The target, from the Mycoplasmatota PTS sucrose transporter subunit IIABC and possibly a single domain of it: MKVLCLCGSGMGTSMIIKMKVSQALKELGINGSVEALGLGQGKSVANNYDVILCTQNFVSEVNTKAQVYGLKNIMNLDEIKAALNDAKEKGIN

The starting design, a 65-residue minibinder: QSNMMKFLRFLKRMVEDGEELSREERKEAKELWKDVVRKNAKEQPELIRGIEELFEENGQEDFLQ

Computed backbone of the complex, before any changes:
């Protein structure tokens, strides 16, 4: 499972999001990788990923074949796990 | 922000690599964490809460004192 997080431009923020998504993948027993990009860069490469995580207000801006999940708080581990578990249940690897 | 990046390197070692920091490194990491909280809690509360959750989930609760 290849996960892309669409986040703000802060370097510290992207590291934290990647750590939290990596932890969620491990806790769910999902083999996967994670990348974090800003909205503009991420939109241009979104089709290279299986799952997109972003804030709810950005869902309509992402046109992709990947499975998109809009979160209230992209750093919330429970929200991240719920999205990744839904993708896993749908057979998205 | 030099102290933020120094702290994040320690955090990555503890969380992603599963490394147990030396006593000296852990003391330094805690001092950096206090500075990170002081500088960011007002403007970036979600970032601070996100790191606190990483501490809770990875057995690093002594940082939450």

The site is mostly helical, running from target M11 to E27, with N73, M75 and L77 alongside. From the binder's first helix, M5 meets target M11, L8 meets target M15 and I16, and L11, V15 and E16 gather around target M19. The binder's third helix lies across target I16, K20, Q23 and M75.

All structures here are modeled, so every effect on binding is a prediction rather than a measurement. Each round makes substitutions in the baseline, the best design up to that point.

What happens with Q to D at position 44 and G to E at position 50? Predicted affinity is lower. In the baseline, the binder's loop residue Q44 grazes target T13, and the backbone of G50, in the third helix, hydrogen-bonds to target K20. The variant cannot be placed reliably. Glutamate may be too large for the glycine's spot, though either substitution could be responsible.

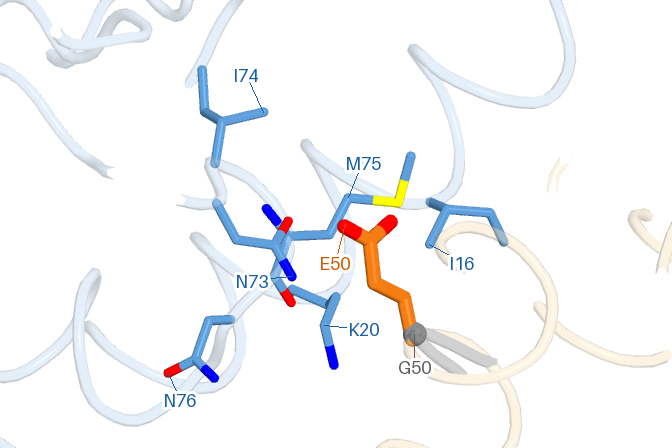
G to E at position 50, overlaid on the earlier pose near target K20 and M75, with the old residue gray, the new one orange and the target blue. Each close-up shows one of several predicted models, with close polar atoms joined by dashes; the text follows the consensus of the predictions, so the two can differ.

How about G to D at position 50 with L to F at position 54? This pair is expected to hurt. Binder G50 has its backbone bond to target K20, and L54 nestles among target I16, M19 and K20. With both enlarged, no dependable binding arrangement emerges, perhaps because the third helix is crowded away from the target.

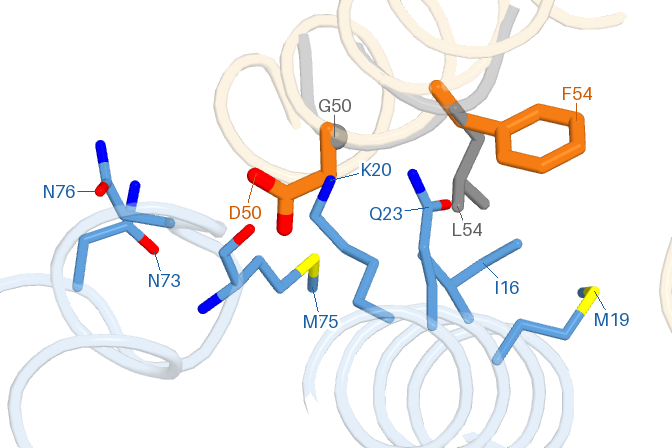
G to D at position 50 and L to F at position 54, overlaid on the earlier pose near target I16, M19 and K20.

Does R to S at position 9 matter? Predicted affinity is essentially unchanged, and the baseline stays. Neither side chain at this first-helix position keeps a contact with the target, which probably explains why the charge can go.

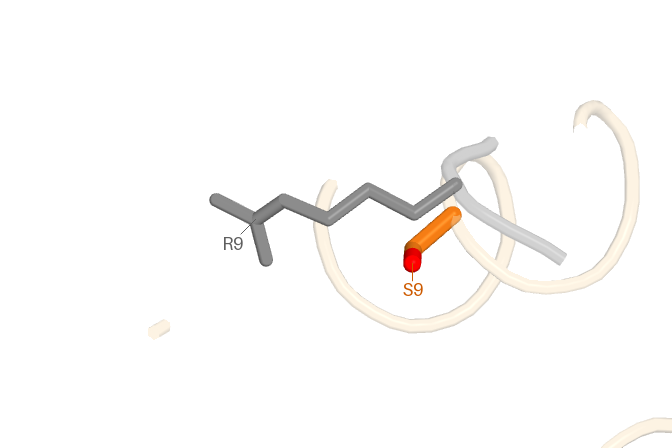
R to S at position 9, with no target residue close enough to draw.

And E to S at position 43, in the second helix? The predicted effect is about neutral, so the substitution is set aside. Neither glutamate nor serine engages the target consistently.

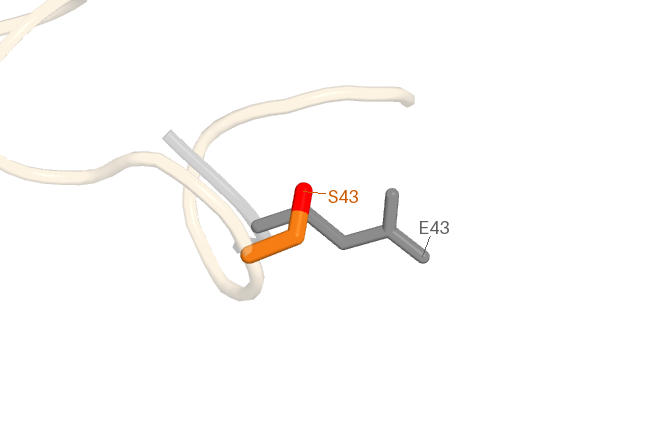
E to S at position 43, with no target residue in range.

What comes of E to D at position 16, L to Q at position 54 and E to L at position 57? The predicted effect is negative. Binder E16 and L54 both touch target M19, while E57 lies against target Q23 and L77. The variant has no reliable placement. A polar glutamine in the leucine's greasy surroundings is a plausible cause, but the three effects cannot be separated.

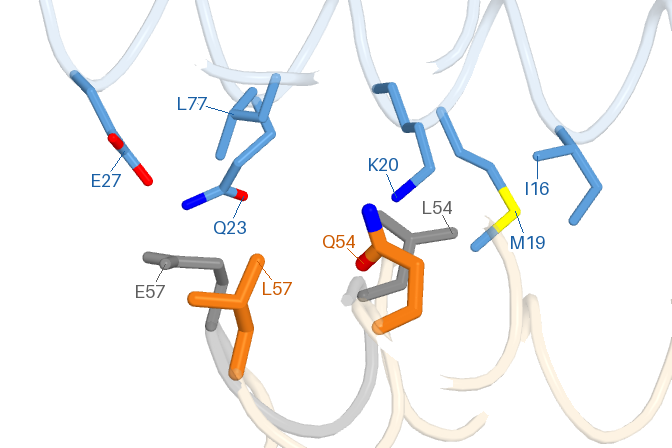
L to Q at position 54 and E to L at position 57, near target M19, K20, Q23 and E27.

What about K to R at position 6, L to E at position 47 and G to A at position 50? Predicted affinity is higher, and all three enter the baseline. Binder E47 keeps the leucine's contacts with target I16 and M75 and adds a hydrogen bond to T13, a good use of glutamate's nonpolar stem and polar tip. A50 retains the backbone bond and now also rests against target K20 and M75. Position 6 has no lasting contact either way. The gains seem to outweigh a lost hydrogen bond from binder N58 to target Q23.

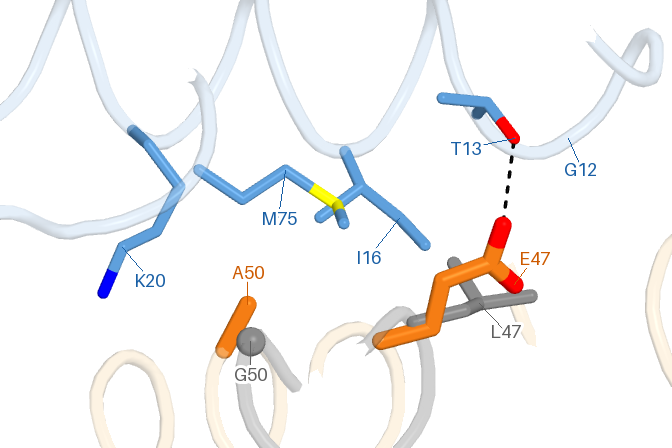
L to E at position 47 and G to A at position 50, beside target T13, I16, K20 and M75.

What does E to R at position 53 do? Predicted affinity is much lower. Binder E53, in the third helix, forms a salt bridge with target K20, and the arginine variant finds no convincing fit. The likely reason is that an attraction has been exchanged for two positive charges side by side.

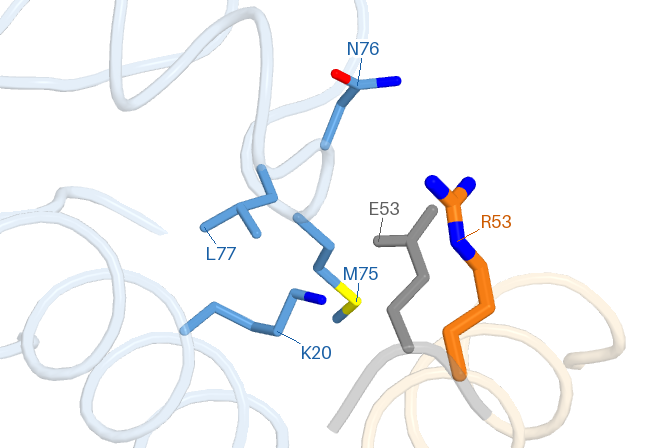
E to R at position 53, near target K20 and L77.

How does L to F at position 54 fare with E to K at position 56? The pair is expected to hurt badly. Binder L54 sits against target M19 and K20, whereas E56 has no regular partner, and the variant's placement is uncertain. Both designs containing F54 have now lost ground, suggesting that the ring fits poorly, though it has not been tested alone.

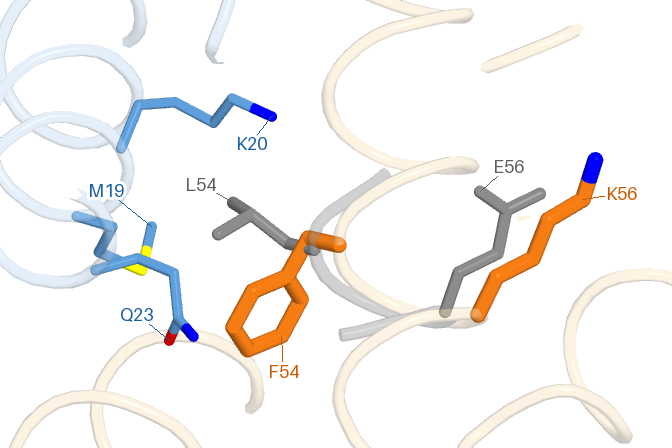
L to F at position 54 and E to K at position 56, overlaid on the earlier pose near target M19, K20 and Q23.

What follows from M to T at position 5 and L to S at position 8? The predicted effect is strongly negative. In this baseline, binder M5 touches target M15, and L8 covers target G12, M15 and I16. The variant yields no trustworthy complex. Short, polar side chains probably leave that hydrophobic patch uncovered.

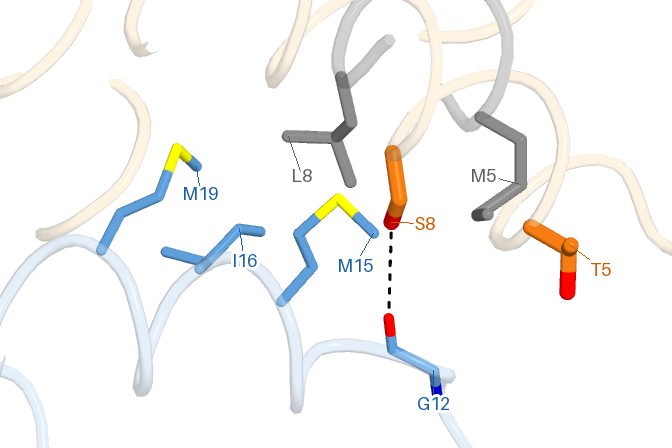
M to T at position 5 and L to S at position 8, facing target G12, M15 and I16.

How about K to S at position 12 and E to M at position 16? These are expected to help, and both are carried forward. Position 12 only brushes target M15 and M19, before and after. Binder M16 keeps the glutamate's contact with target M19 and also reaches S22. A flexible, uncharged chain may suit the neighboring methionine better, although the credit belongs to the pair.

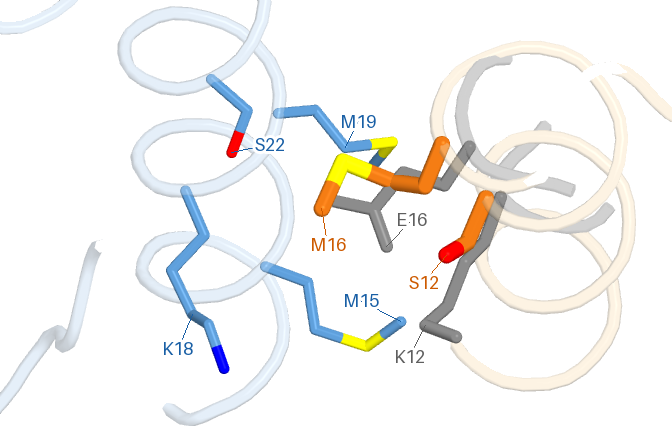
K to S at position 12 and E to M at position 16, near target M15, M19 and S22.

What happens with A to Y at position 50 and E to D at position 57? Predicted affinity is far lower. Y50 keeps the alanine's contact with target M75 and hydrogen-bonds to N73 and, through its backbone, to K20. D57 bonds to target Q23 but gives up the salt bridge to K20 and contact with L77 that E57 has in this baseline. Elsewhere, binder L8 loses target I16, and binder E47 loses target M75. The new hydrogen bonds may come at the price of a looser hydrophobic fit.

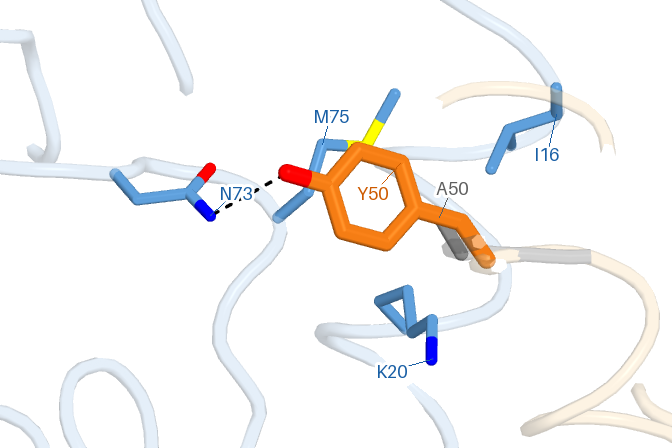
A to Y at position 50, among target I16, K20, N73 and M75.

What does E to L at position 57 do alone? The predicted effect is positive, and L57 joins the baseline. The glutamate's salt bridge to target K20 and contact with L77 give way to a leucine resting on target Q23, while binder E53 picks up L77. That bridge may be dispensable because E53 also pairs with K20. The result suggests that the earlier setback involving L57 came from the accompanying substitutions.

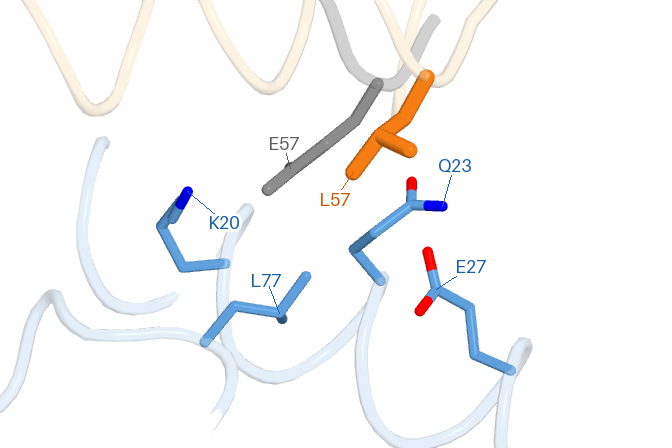
E to L at position 57, near target K20, Q23, E27 and L77.

What about L to T at position 8, M to L at position 16 and I to E at position 51? Together they are expected to hurt a great deal. Binder L8 and I51 both contact target I16, and binder M16 spans target M19 and S22. No reliable arrangement remains. Surrounding target I16 with polar and charged groups is a likely problem, though position 16 could contribute.

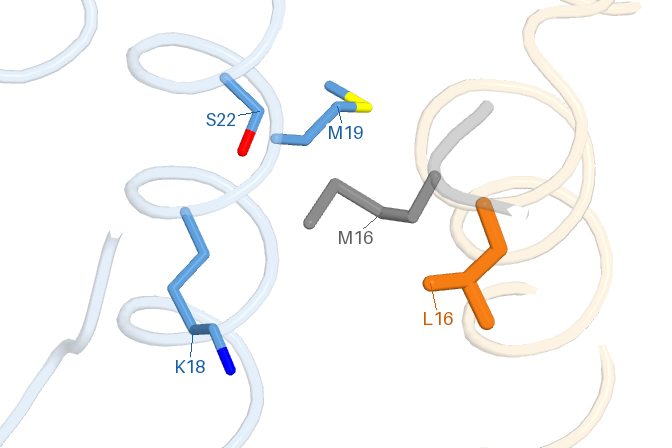
M to L at position 16, beside target K18, M19 and S22.

Does M to P at position 14 make a difference? Yes, predicted affinity is much lower. Neither residue holds a contact with the target, so contacts do not explain it. Proline lacks the backbone hydrogen that a helix needs, and it may distort the first helix, which carries several interface residues.

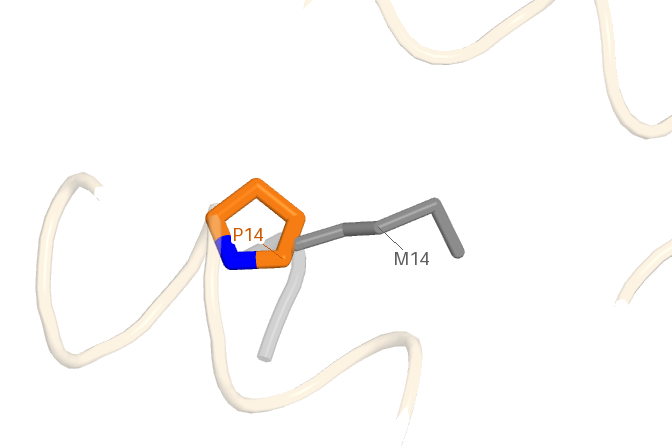
M to P at position 14, with no target residue near enough to show.

How do M to R at position 16 and E to L at position 47 fare? The predicted effect is large and negative. Binder R16 still touches target M19 and hydrogen-bonds to S22, but it presses against the like-charged K18. L47 keeps target I16 and M75 without the hydrogen bond to T13, and binder A50 slips off target K20. Repulsion and the missing bond could both matter.

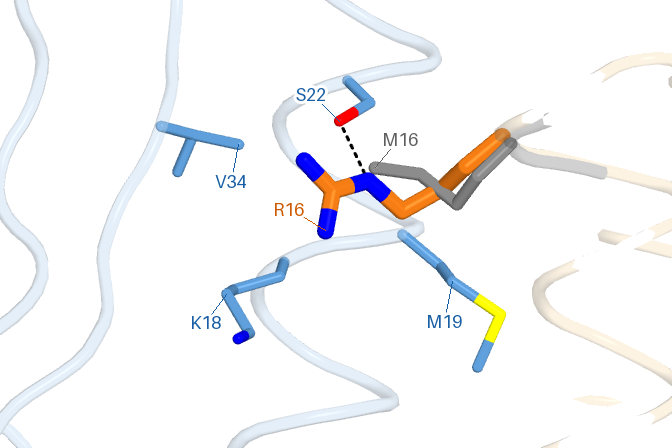
M to R at position 16, near target K18, M19 and S22.

And M to L at position 16, D to K at position 17 and E to F at position 47? Predicted affinity is again far lower. Binder L16 retains target M19 but loses S22, while F47 retains target I16 but loses T13 and M75. Position 17 has no consistent partner in either form. The thinner contacts suggest that hydrophobicity alone is not enough at positions 16 and 47.

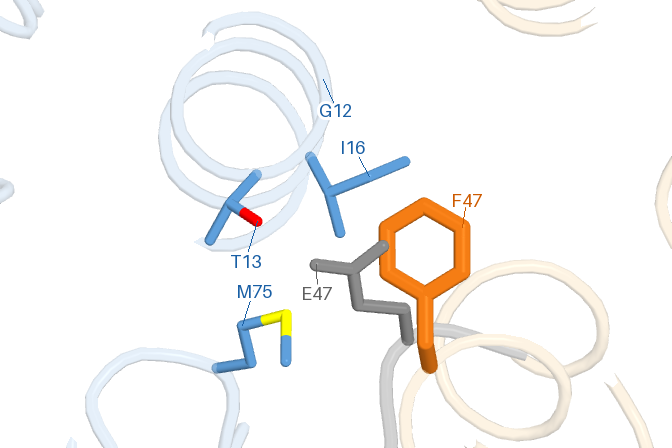
E to F at position 47, beside target T13, I16 and M75.

What comes of M to I at position 5 and E to R at position 31? The pair is expected to help and becomes part of the baseline. Binder M5 touches target M11 and M15, whereas I5 touches only M11. Position 31, in the second helix, has no sustained target contact before or after. The contacts leave this gain unexplained.

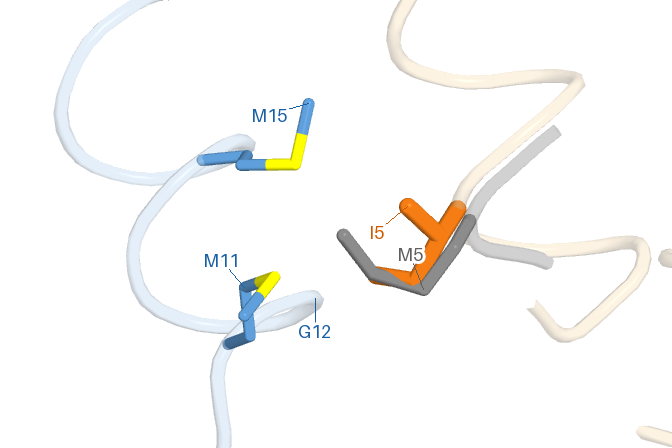
M to I at position 5, near target M11, G12 and M15.

What happens with I to M at position 5, K to E at position 27 and E to D at position 53? The predicted effect is strongly negative. Binder M5 regains target M15, and binder position 27 remains without a regular contact. D53 keeps the salt bridge to target K20 but loses L77, while binder L54 loses target Q23. Aspartate's shorter reach may be to blame, though this round also undoes part of the previous pair.

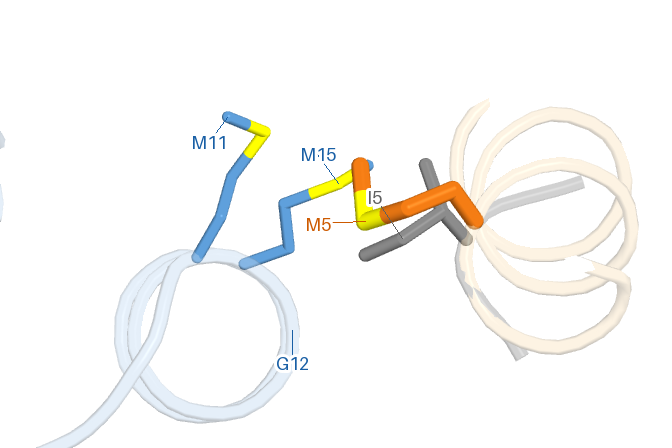
I to M at position 5, near target M11, G12 and M15.

How about E to T at position 46, E to D at position 53 and L to I at position 54? Predicted affinity is much lower, so the baseline holds. Position 46 only skims target N73 and M75 either way. D53 again bridges to target K20 without reaching L77, and I54 keeps target M19 and K20 but loses Q23. Preserving charge and hydrophobicity seems insufficient when length and branching change.

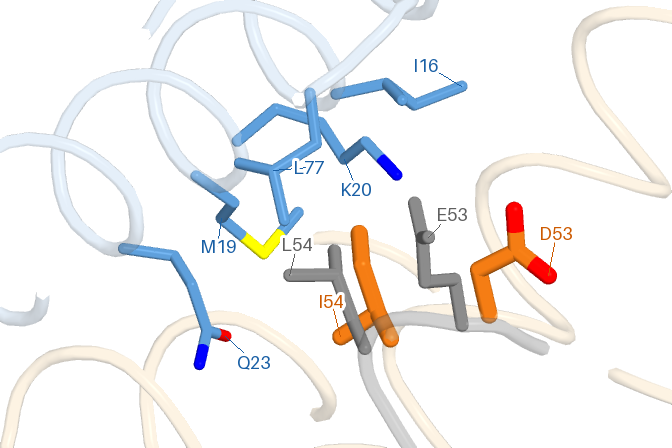
E to D at position 53 and L to I at position 54, near target M19, K20, Q23 and L77.

The best design overall is this baseline: QSNMIRFLRFLSRMVMDGEELSREERKEAKRLWKDVVRKNAKEQPEEIRAIEELFELNGQEDFLQ

It carries I5, R6, S12, M16, R31, E47, A50 and L57. Its predicted affinity is far higher than the starting design's, and its interface is modeled with confidence.

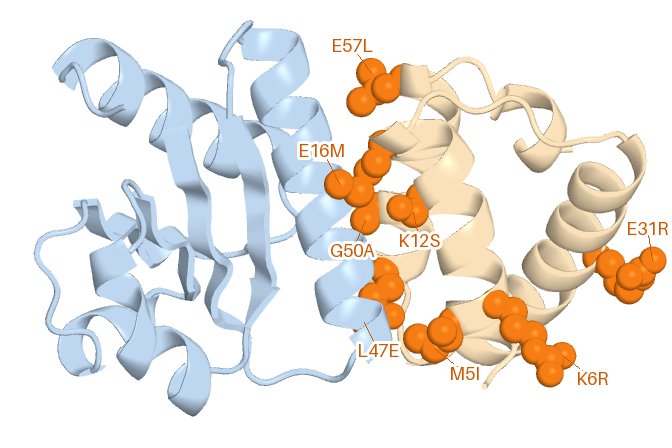
The final complex, with the target pale blue, the binder pale orange and the side chains that differ from the start as orange spheres.

So what does this target want? On the binder's first helix, the predictions favor hydrophobic cover: I5 on target M11, L8 across target G12, M15 and I16, L11 on target M19, and a long, uncharged M16 reaching target M19 and S22.

On the third helix, they favor two glutamates that each combine a polar bond with close contact. Binder E47 hydrogen-bonds to target T13 while touching I16 and M75, and binder E53 pairs with target K20 while touching L77. Around them sit a small A50 against target K20 and M75, a nonpolar I51 on target I16, and leucines at 54 and 57 that together cover target M19, K20 and Q23. Binder N58 adds a hydrogen bond to target Q23.

The clearest predicted penalties, each from a single substitution, come from arginine at binder position 53 and proline within the first helix. Combined substitutions also argue, less directly, against polar residues at 8, 51 and 54, large ones at 50, phenylalanine or isoleucine at 54, aspartate at 53, a purely hydrophobic residue at 47, and a positive charge beside target K18.